A nanobody against NusB

The target is the transcription antitermination protein NusB from Acinetobacter baylyi.

Target sequence: MSQTLQAAYAAKRKARRFAVQGIYEWQMSRNPVHEIEARTRVENAMHKVDLGYYHELLTQVVAQHETLDTLLVPVLDRELNALDGVELATLRLGAYELRDHLEIPYRVVLDEAIELAKHFGGADSHKYINGVLDRLASRLREAEKQQAN

Starting nanobody, numbered sequentially along the chain: QVQLQQSGGGLVQAGGSLRLSCAASGRTSRIGVVGWFRQAPGKEREFVGGIIKSSGSTTYADSVRGRFTISRDDAKATVYLQMNSLKPEDTAVYYCATTFNERISSEPDGYLIWGQGTQVTVSS

All structures and binding outcomes here are computed predictions, and none comes from an experiment.

Variant 1. With the starting nanobody as our reference, we begin with two replacements in CDR3, T99W and D109S. T99 hydrogen-bonds to the backbone of target F120. D109 forms salt bridges with target K14 and R17, rests against R17 and F18, and bonds through its backbone to H119. The variant ranks worse, with no reliable binding pose. Serine gives up the charge and tryptophan trades a small hydroxyl-bearing side chain for a bulky ring, so either could be responsible.

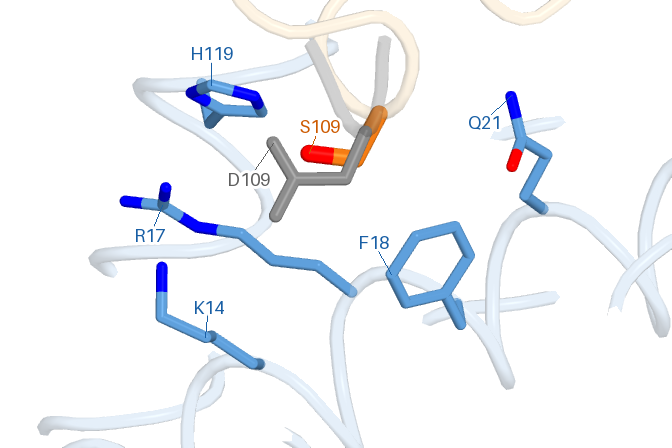
D109S near target K14, R17, F18, Q21 and H119, with the old side chain gray, the new one orange and target residues blue. Each close-up shows one of several predicted models, with close polar atoms joined by dashes; the description keeps to bonds found in a majority of the models.

Variant 2. Next come F100Y and Y111S, also in CDR3. F100 lies against target V86 and G121 and shares a backbone hydrogen bond with F120, while Y111 bonds through its backbone to target Q21. The pair is predicted to be deleterious, and the nanobody's placement becomes uncertain. Serine could make the same backbone bond, but perhaps the ring at 111 supports the loop's shape.

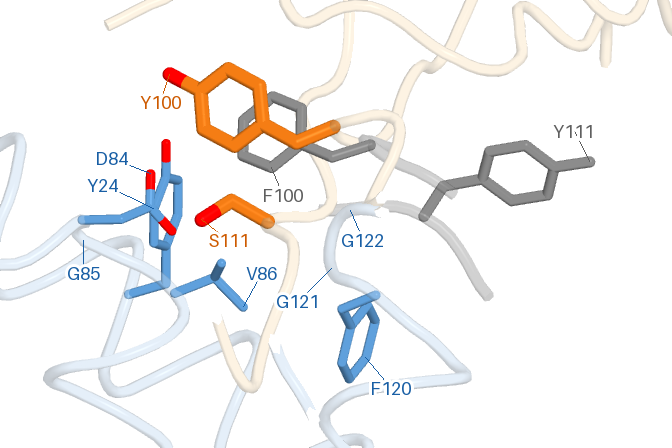
F100Y and Y111S overlaid on the reference pose, with target Y24, D84, V86, F120 and G121.

Variant 3. Here D109L removes the carboxylate that pairs with target K14 and R17, and Y111W enlarges the residue whose backbone meets Q21. This scores below the reference and yields no trustworthy pose. Leucine is an unlikely partner for two positive charges, although the tryptophan may also contribute.

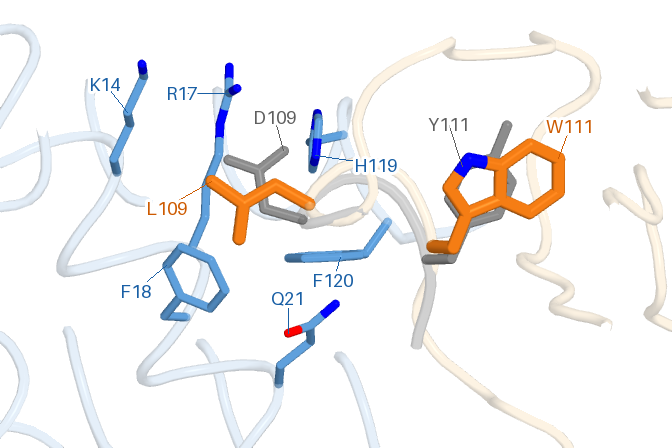
D109L and Y111W with target K14, R17, F18, Q21, H119 and F120.

Variant 4. Now consider N101S with I113M. N101 hydrogen-bonds to the backbone of target K118, H119 and G121, and I113 leans on target Y24. The predicted effect is neutral, so we keep the reference. S101 bonds to the backbone of H119 and F120, and M113 still meets Y24. Elsewhere, binder D109 loses its salt bridge to R17 and binder G110 its backbone bond to H119. A small polar residue and a flexible hydrophobic one appear to be adequate substitutes here.

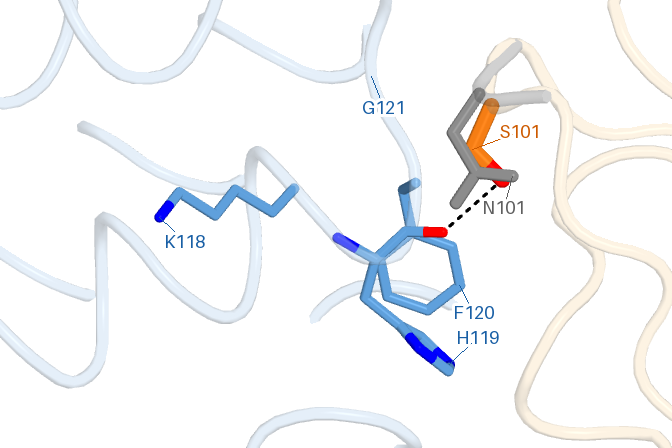
N101S beside target K118, H119, F120 and G121.

Variant 5. D109R, on its own, reverses the charge facing target K14 and R17. It is expected to reduce affinity, and no convincing complex emerges. A long, positive side chain presumably fits poorly beside that lysine and arginine. With only one replacement, we can assign the loss to position 109.

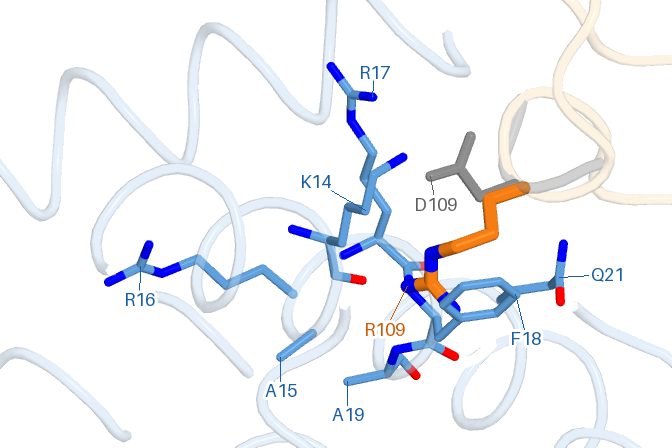
D109R superimposed on the reference pose, near target K14, R17, F18 and Q21.

Variant 6. F100W puts a larger ring where phenylalanine meets target V86 and G121, and Y111S shrinks the residue bonded to Q21. The modelled interface deteriorates, leaving no dependable pose. Y111S is shared with variant 2, which makes it a suspect, but it is not isolated in either.

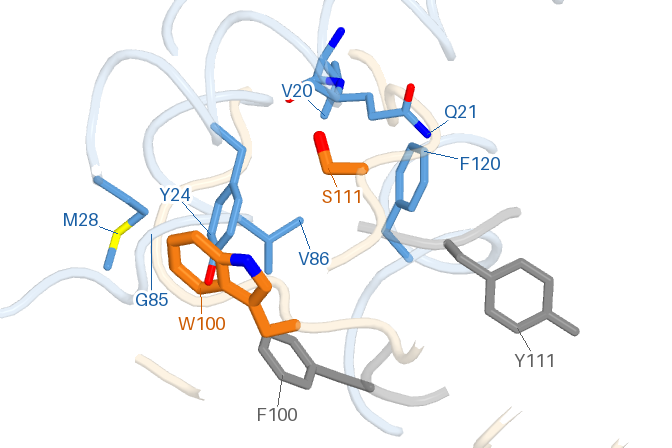
F100W and Y111S placed on the reference pose, with target Q21, Y24, V86 and F120.

Variant 7. We turn to F100S and L112F. Both original residues touch target V86, with F100 also covering G121 and L112 nestling against Y24 and F120. The variant ranks worse and cannot be placed with confidence. Serine likely leaves nonpolar surface uncovered, while a rigid ring at 112 may crowd the target's aromatic residues.

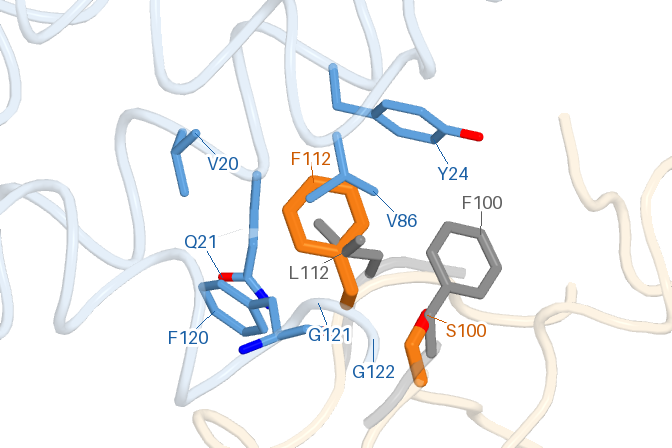
F100S and L112F among target V20, Q21, Y24, V86, F120 and G121.

Variant 8. D109G removes the side chain that reaches target K14 and R17, and L112N puts an amide against target Y24, V86 and F120. Together they are predicted to be deleterious, and the binding mode is unresolved. Plausible costs include the missing salt bridges and a polar group in hydrophobic surroundings.

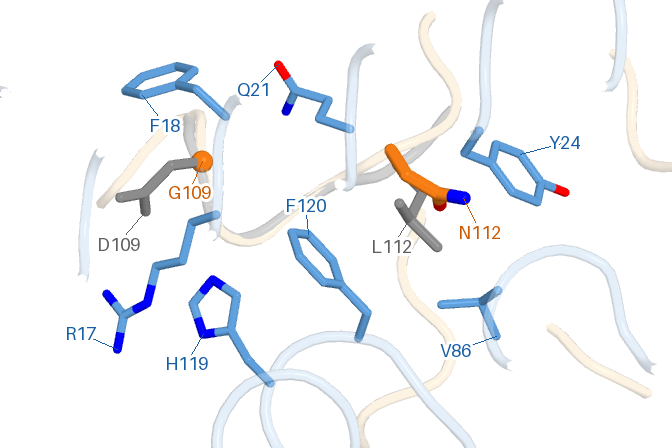
D109G and L112N overlaid on the reference pose, with target R17, F18, Y24, V86 and F120.

Variant 9. With F100L and L112T, we shrink both residues that flank target V86, reducing the bulk offered to G121 on one side and to Y24 and F120 on the other. The result scores below the reference, without a credible pose. These side chains may be too small to cover the patch, though their effects cannot be separated.

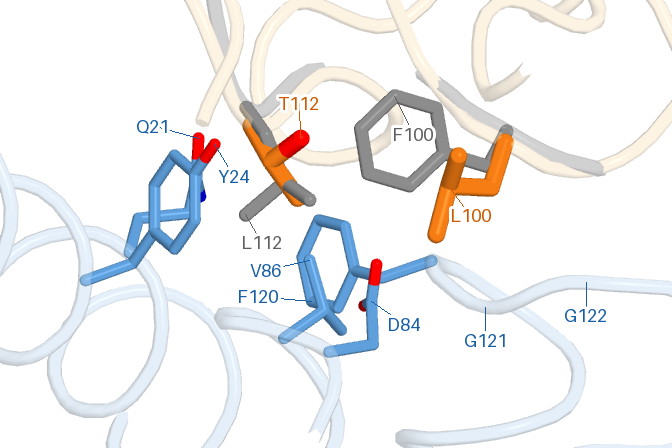
F100L and L112T with target Y24, D84, V86, F120 and G121.

Variant 10. F100I and N101S alter neighbors that run along the target backbone from K118 to G121, with F100 also touching V86. The modelled interface deteriorates, and no pose is well supported. Since N101S is tolerated in variant 4, suspicion falls on isoleucine, whose branched shape may be a poor substitute for a flat ring.

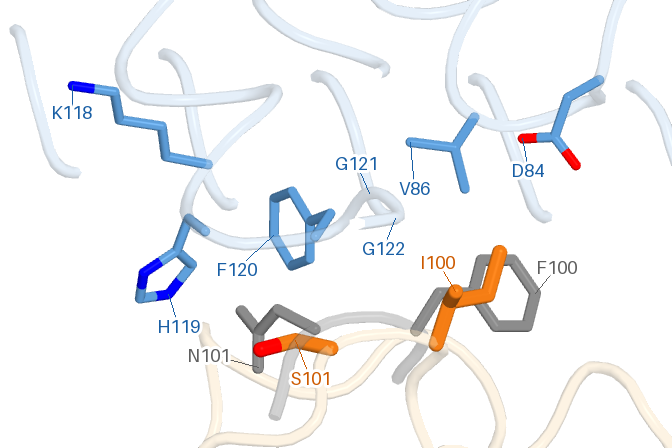
F100I and N101S beside target V86, K118, H119, F120 and G121.

Variant 11. F100Y adds a hydroxyl to the ring on target V86 and G121, and L112M lengthens the side chain against Y24, V86 and F120. This combination is expected to enhance affinity, and it becomes the reference. Y100 keeps the earlier contacts and now both touches and hydrogen-bonds to target D84. M112 extends its reach to target V20 and Q21, probably because an unbranched chain can follow the surface more closely. In the framework, Q1 gains a bond to the backbone of target G85 and E44 meets target N44, although binder R45 comes near the like-charged target R39. Both replacements add contacts, so neither gets sole credit.

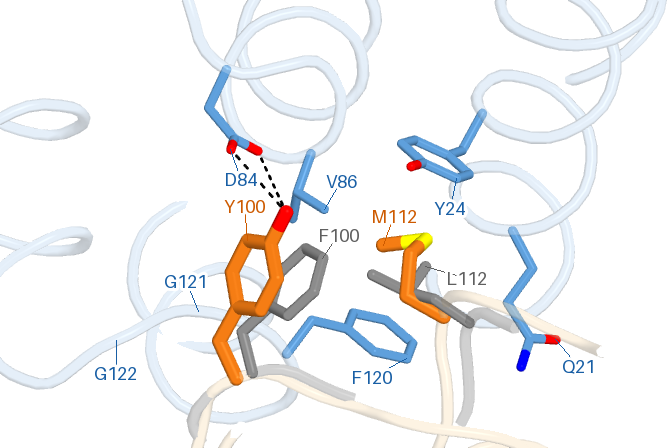
F100Y and L112M with target Q21, Y24, D84, V86, F120 and G121.

Variant 12. Y100M replaces the ring and hydroxyl that engage target D84, V86 and G121, and I113L reshapes the side chain on target Y24. The variant ranks worse than the new reference. M100 preserves the packing and the backbone bond to F120 but loses the hydrogen bond to D84, while L113 still touches Y24. Binder Q1 also lets go of target M28 and G85, and binder Q39 of target E43. The missing hydroxyl is a plausible cause, though not an isolated one.

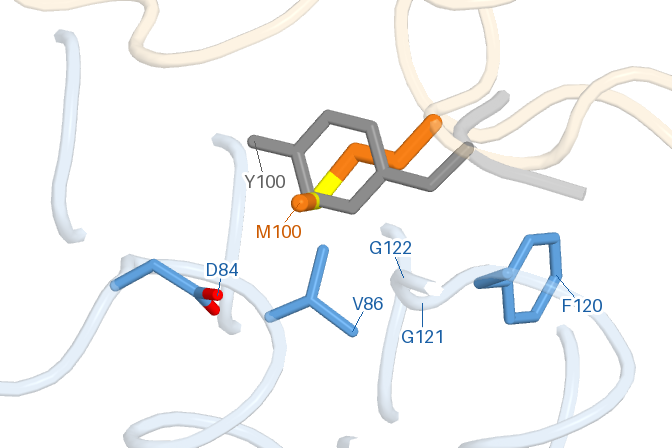
Y100M near target D84, V86, F120, G121 and G122.

Variant 13. I104V and S106D change two CDR3 residues that have no persistent contact with the target. The modelled interface improves, and we carry both forward. Neither new side chain holds a contact either, but binder T99 now rests on target F120 and binder E107 forms a salt bridge with target K14. Direct contacts at the replaced positions do not explain the gain, which may reflect a shift in loop shape or charge.

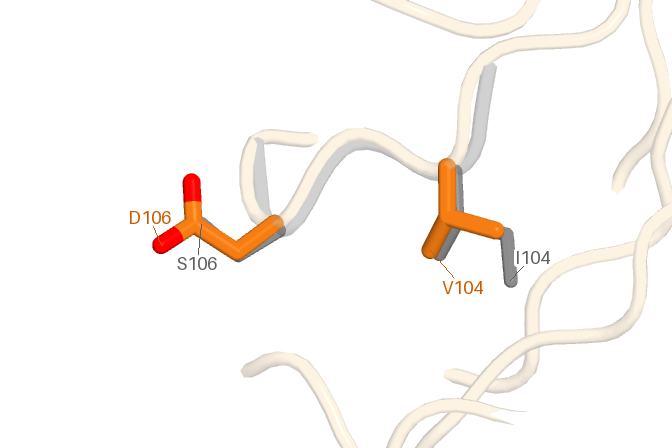
I104V and S106D, with no target residue near enough to be drawn.

Variant 14. M112L restores the original leucine where methionine touches target V20, Q21, Y24, V86 and F120. This scores far below the reference, and the pose becomes unreliable. Leucine is workable in the starting design, but the current loop seems to depend on methionine's reach and flexibility. Hydrophobicity alone is apparently not enough.

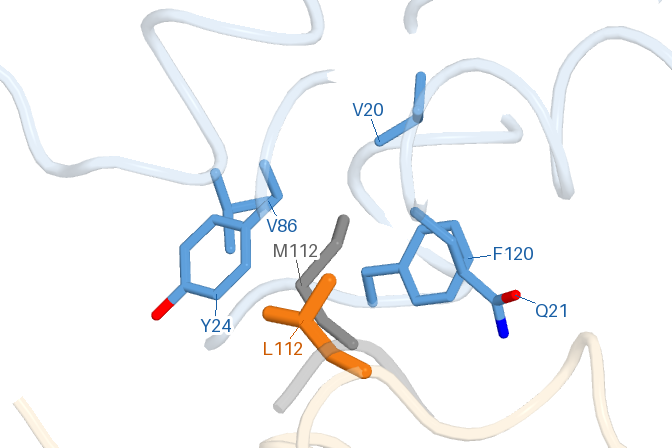
M112L among target V20, Q21, Y24, V86 and F120.

Variant 15. Y100L places an aliphatic side chain where tyrosine bonds to target D84 and covers V86 and G121. It is predicted to be strongly deleterious, with no clear binding arrangement. Leucine lacks both the flat ring and the hydroxyl, and both losses probably matter.

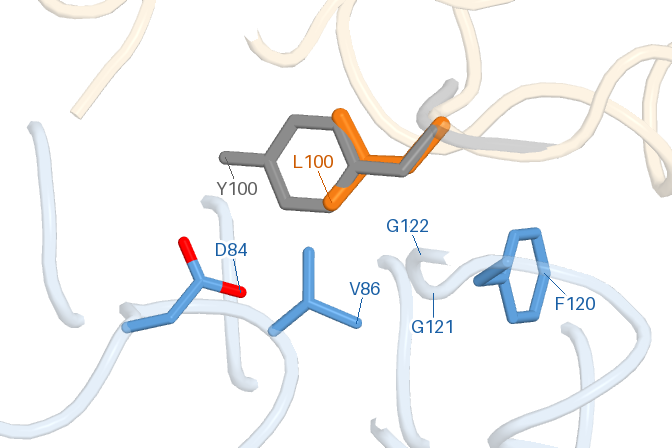
Y100L beside target D84, V86, F120, G121 and G122.

Variant 16. Y100H offers a smaller, polar ring to the same target residues, D84, V86 and G121. The variant ranks far worse, again without a dependable pose. Histidine can donate a hydrogen bond, but it is likely too short to reach D84 as tyrosine does and less suited to the nonpolar V86.

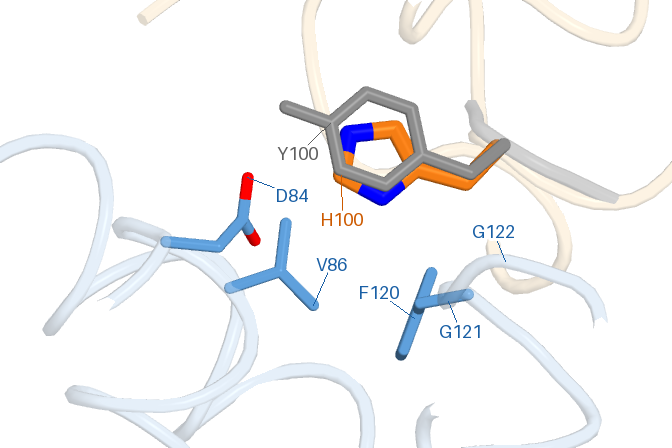
Y100H with target D84, V86, F120, G121 and G122.

Variant 17. P108T replaces a CDR3 proline whose backbone hydrogen-bonds to target Q21. The change is predicted to be beneficial, and it joins the reference. T108 keeps that bond and adds one to N44, in a target loop. Threonine's hydroxyl supplies a polar partner that proline cannot, which probably accounts for the gain, though a freer backbone may help too.

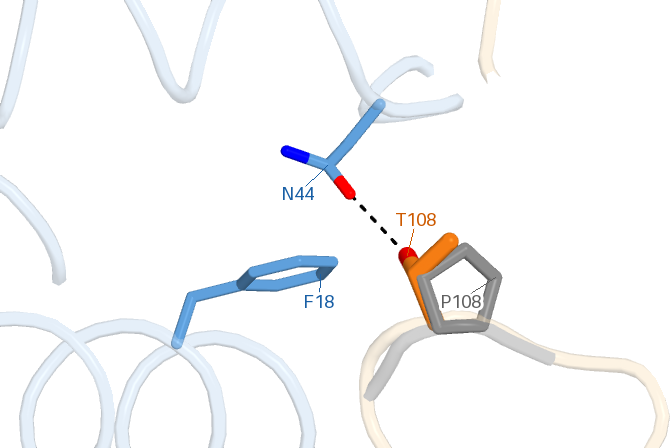
P108T near target F18 and N44.

Variant 18. T108V exchanges the hydroxyl bonded to target N44 for a methyl group, and G110S adds a side chain where glycine only grazes target Q21, H119 and F120. The modelled interface deteriorates sharply, so the reference stands. V108 retains the backbone bond to Q21 and touches N44 without bonding to it, while S110 presses against H119. The lost hydrogen bond, crowding at 110 or both could be responsible.

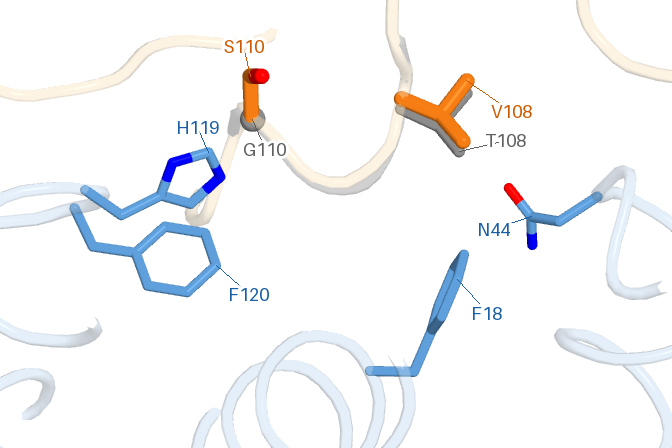
T108V and G110S with target F18, N44, H119 and F120.

The best design overall is variant 17, which carries F100Y, I104V, S106D, P108T and L112M. It has a confidently predicted interface and ranks far better than the starting nanobody.

Final sequence: QVQLQQSGGGLVQAGGSLRLSCAASGRTSRIGVVGWFRQAPGKEREFVGGIIKSSGSTTYADSVRGRFTISRDDAKATVYLQMNSLKPEDTAVYYCATTYNERVSDETDGYMIWGQGTQVTVSS

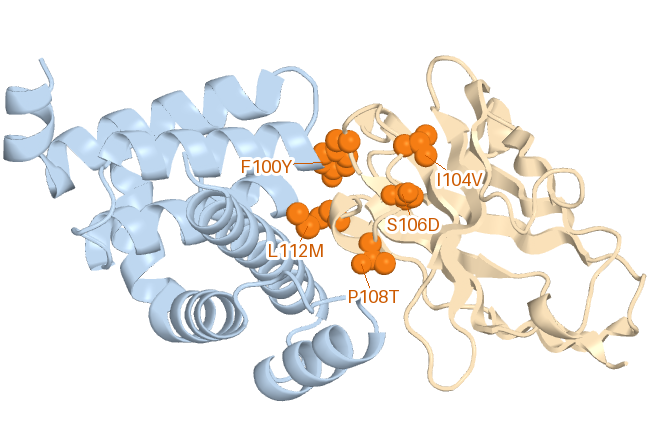
The whole final complex, with the target pale blue, the nanobody pale orange and the side chains that differ from the start as orange spheres.

So what does NusB want from this nanobody? The predictions favor an interface carried mainly by CDR3. At binder position 100 they favor tyrosine, which covers target V86 and G121 while bonding to D84. At 112 they favor methionine, long and flexible enough to fit among target V20, Q21, Y24, V86 and F120. Aspartate at 109 meets the positive charges of target K14 and R17, supported by binder E107, and threonine at 108 offers a hydroxyl to target N44.

Around these, small polar side chains at binder 99 and 101 follow the target backbone near H119 and F120, and a hydrophobic residue at 113 covers target Y24. V104 and D106 are favored as a pair, apparently indirectly. Outside CDR3, binder R30 pairs with target D84 and E87, and binder R45 with target E43.

The predictions argue most directly against arginine at 109, leucine or histidine at 100, and a return to leucine at 112. They also favor keeping T99, G110 and Y111, with less certainty, because these are only ever replaced alongside another residue.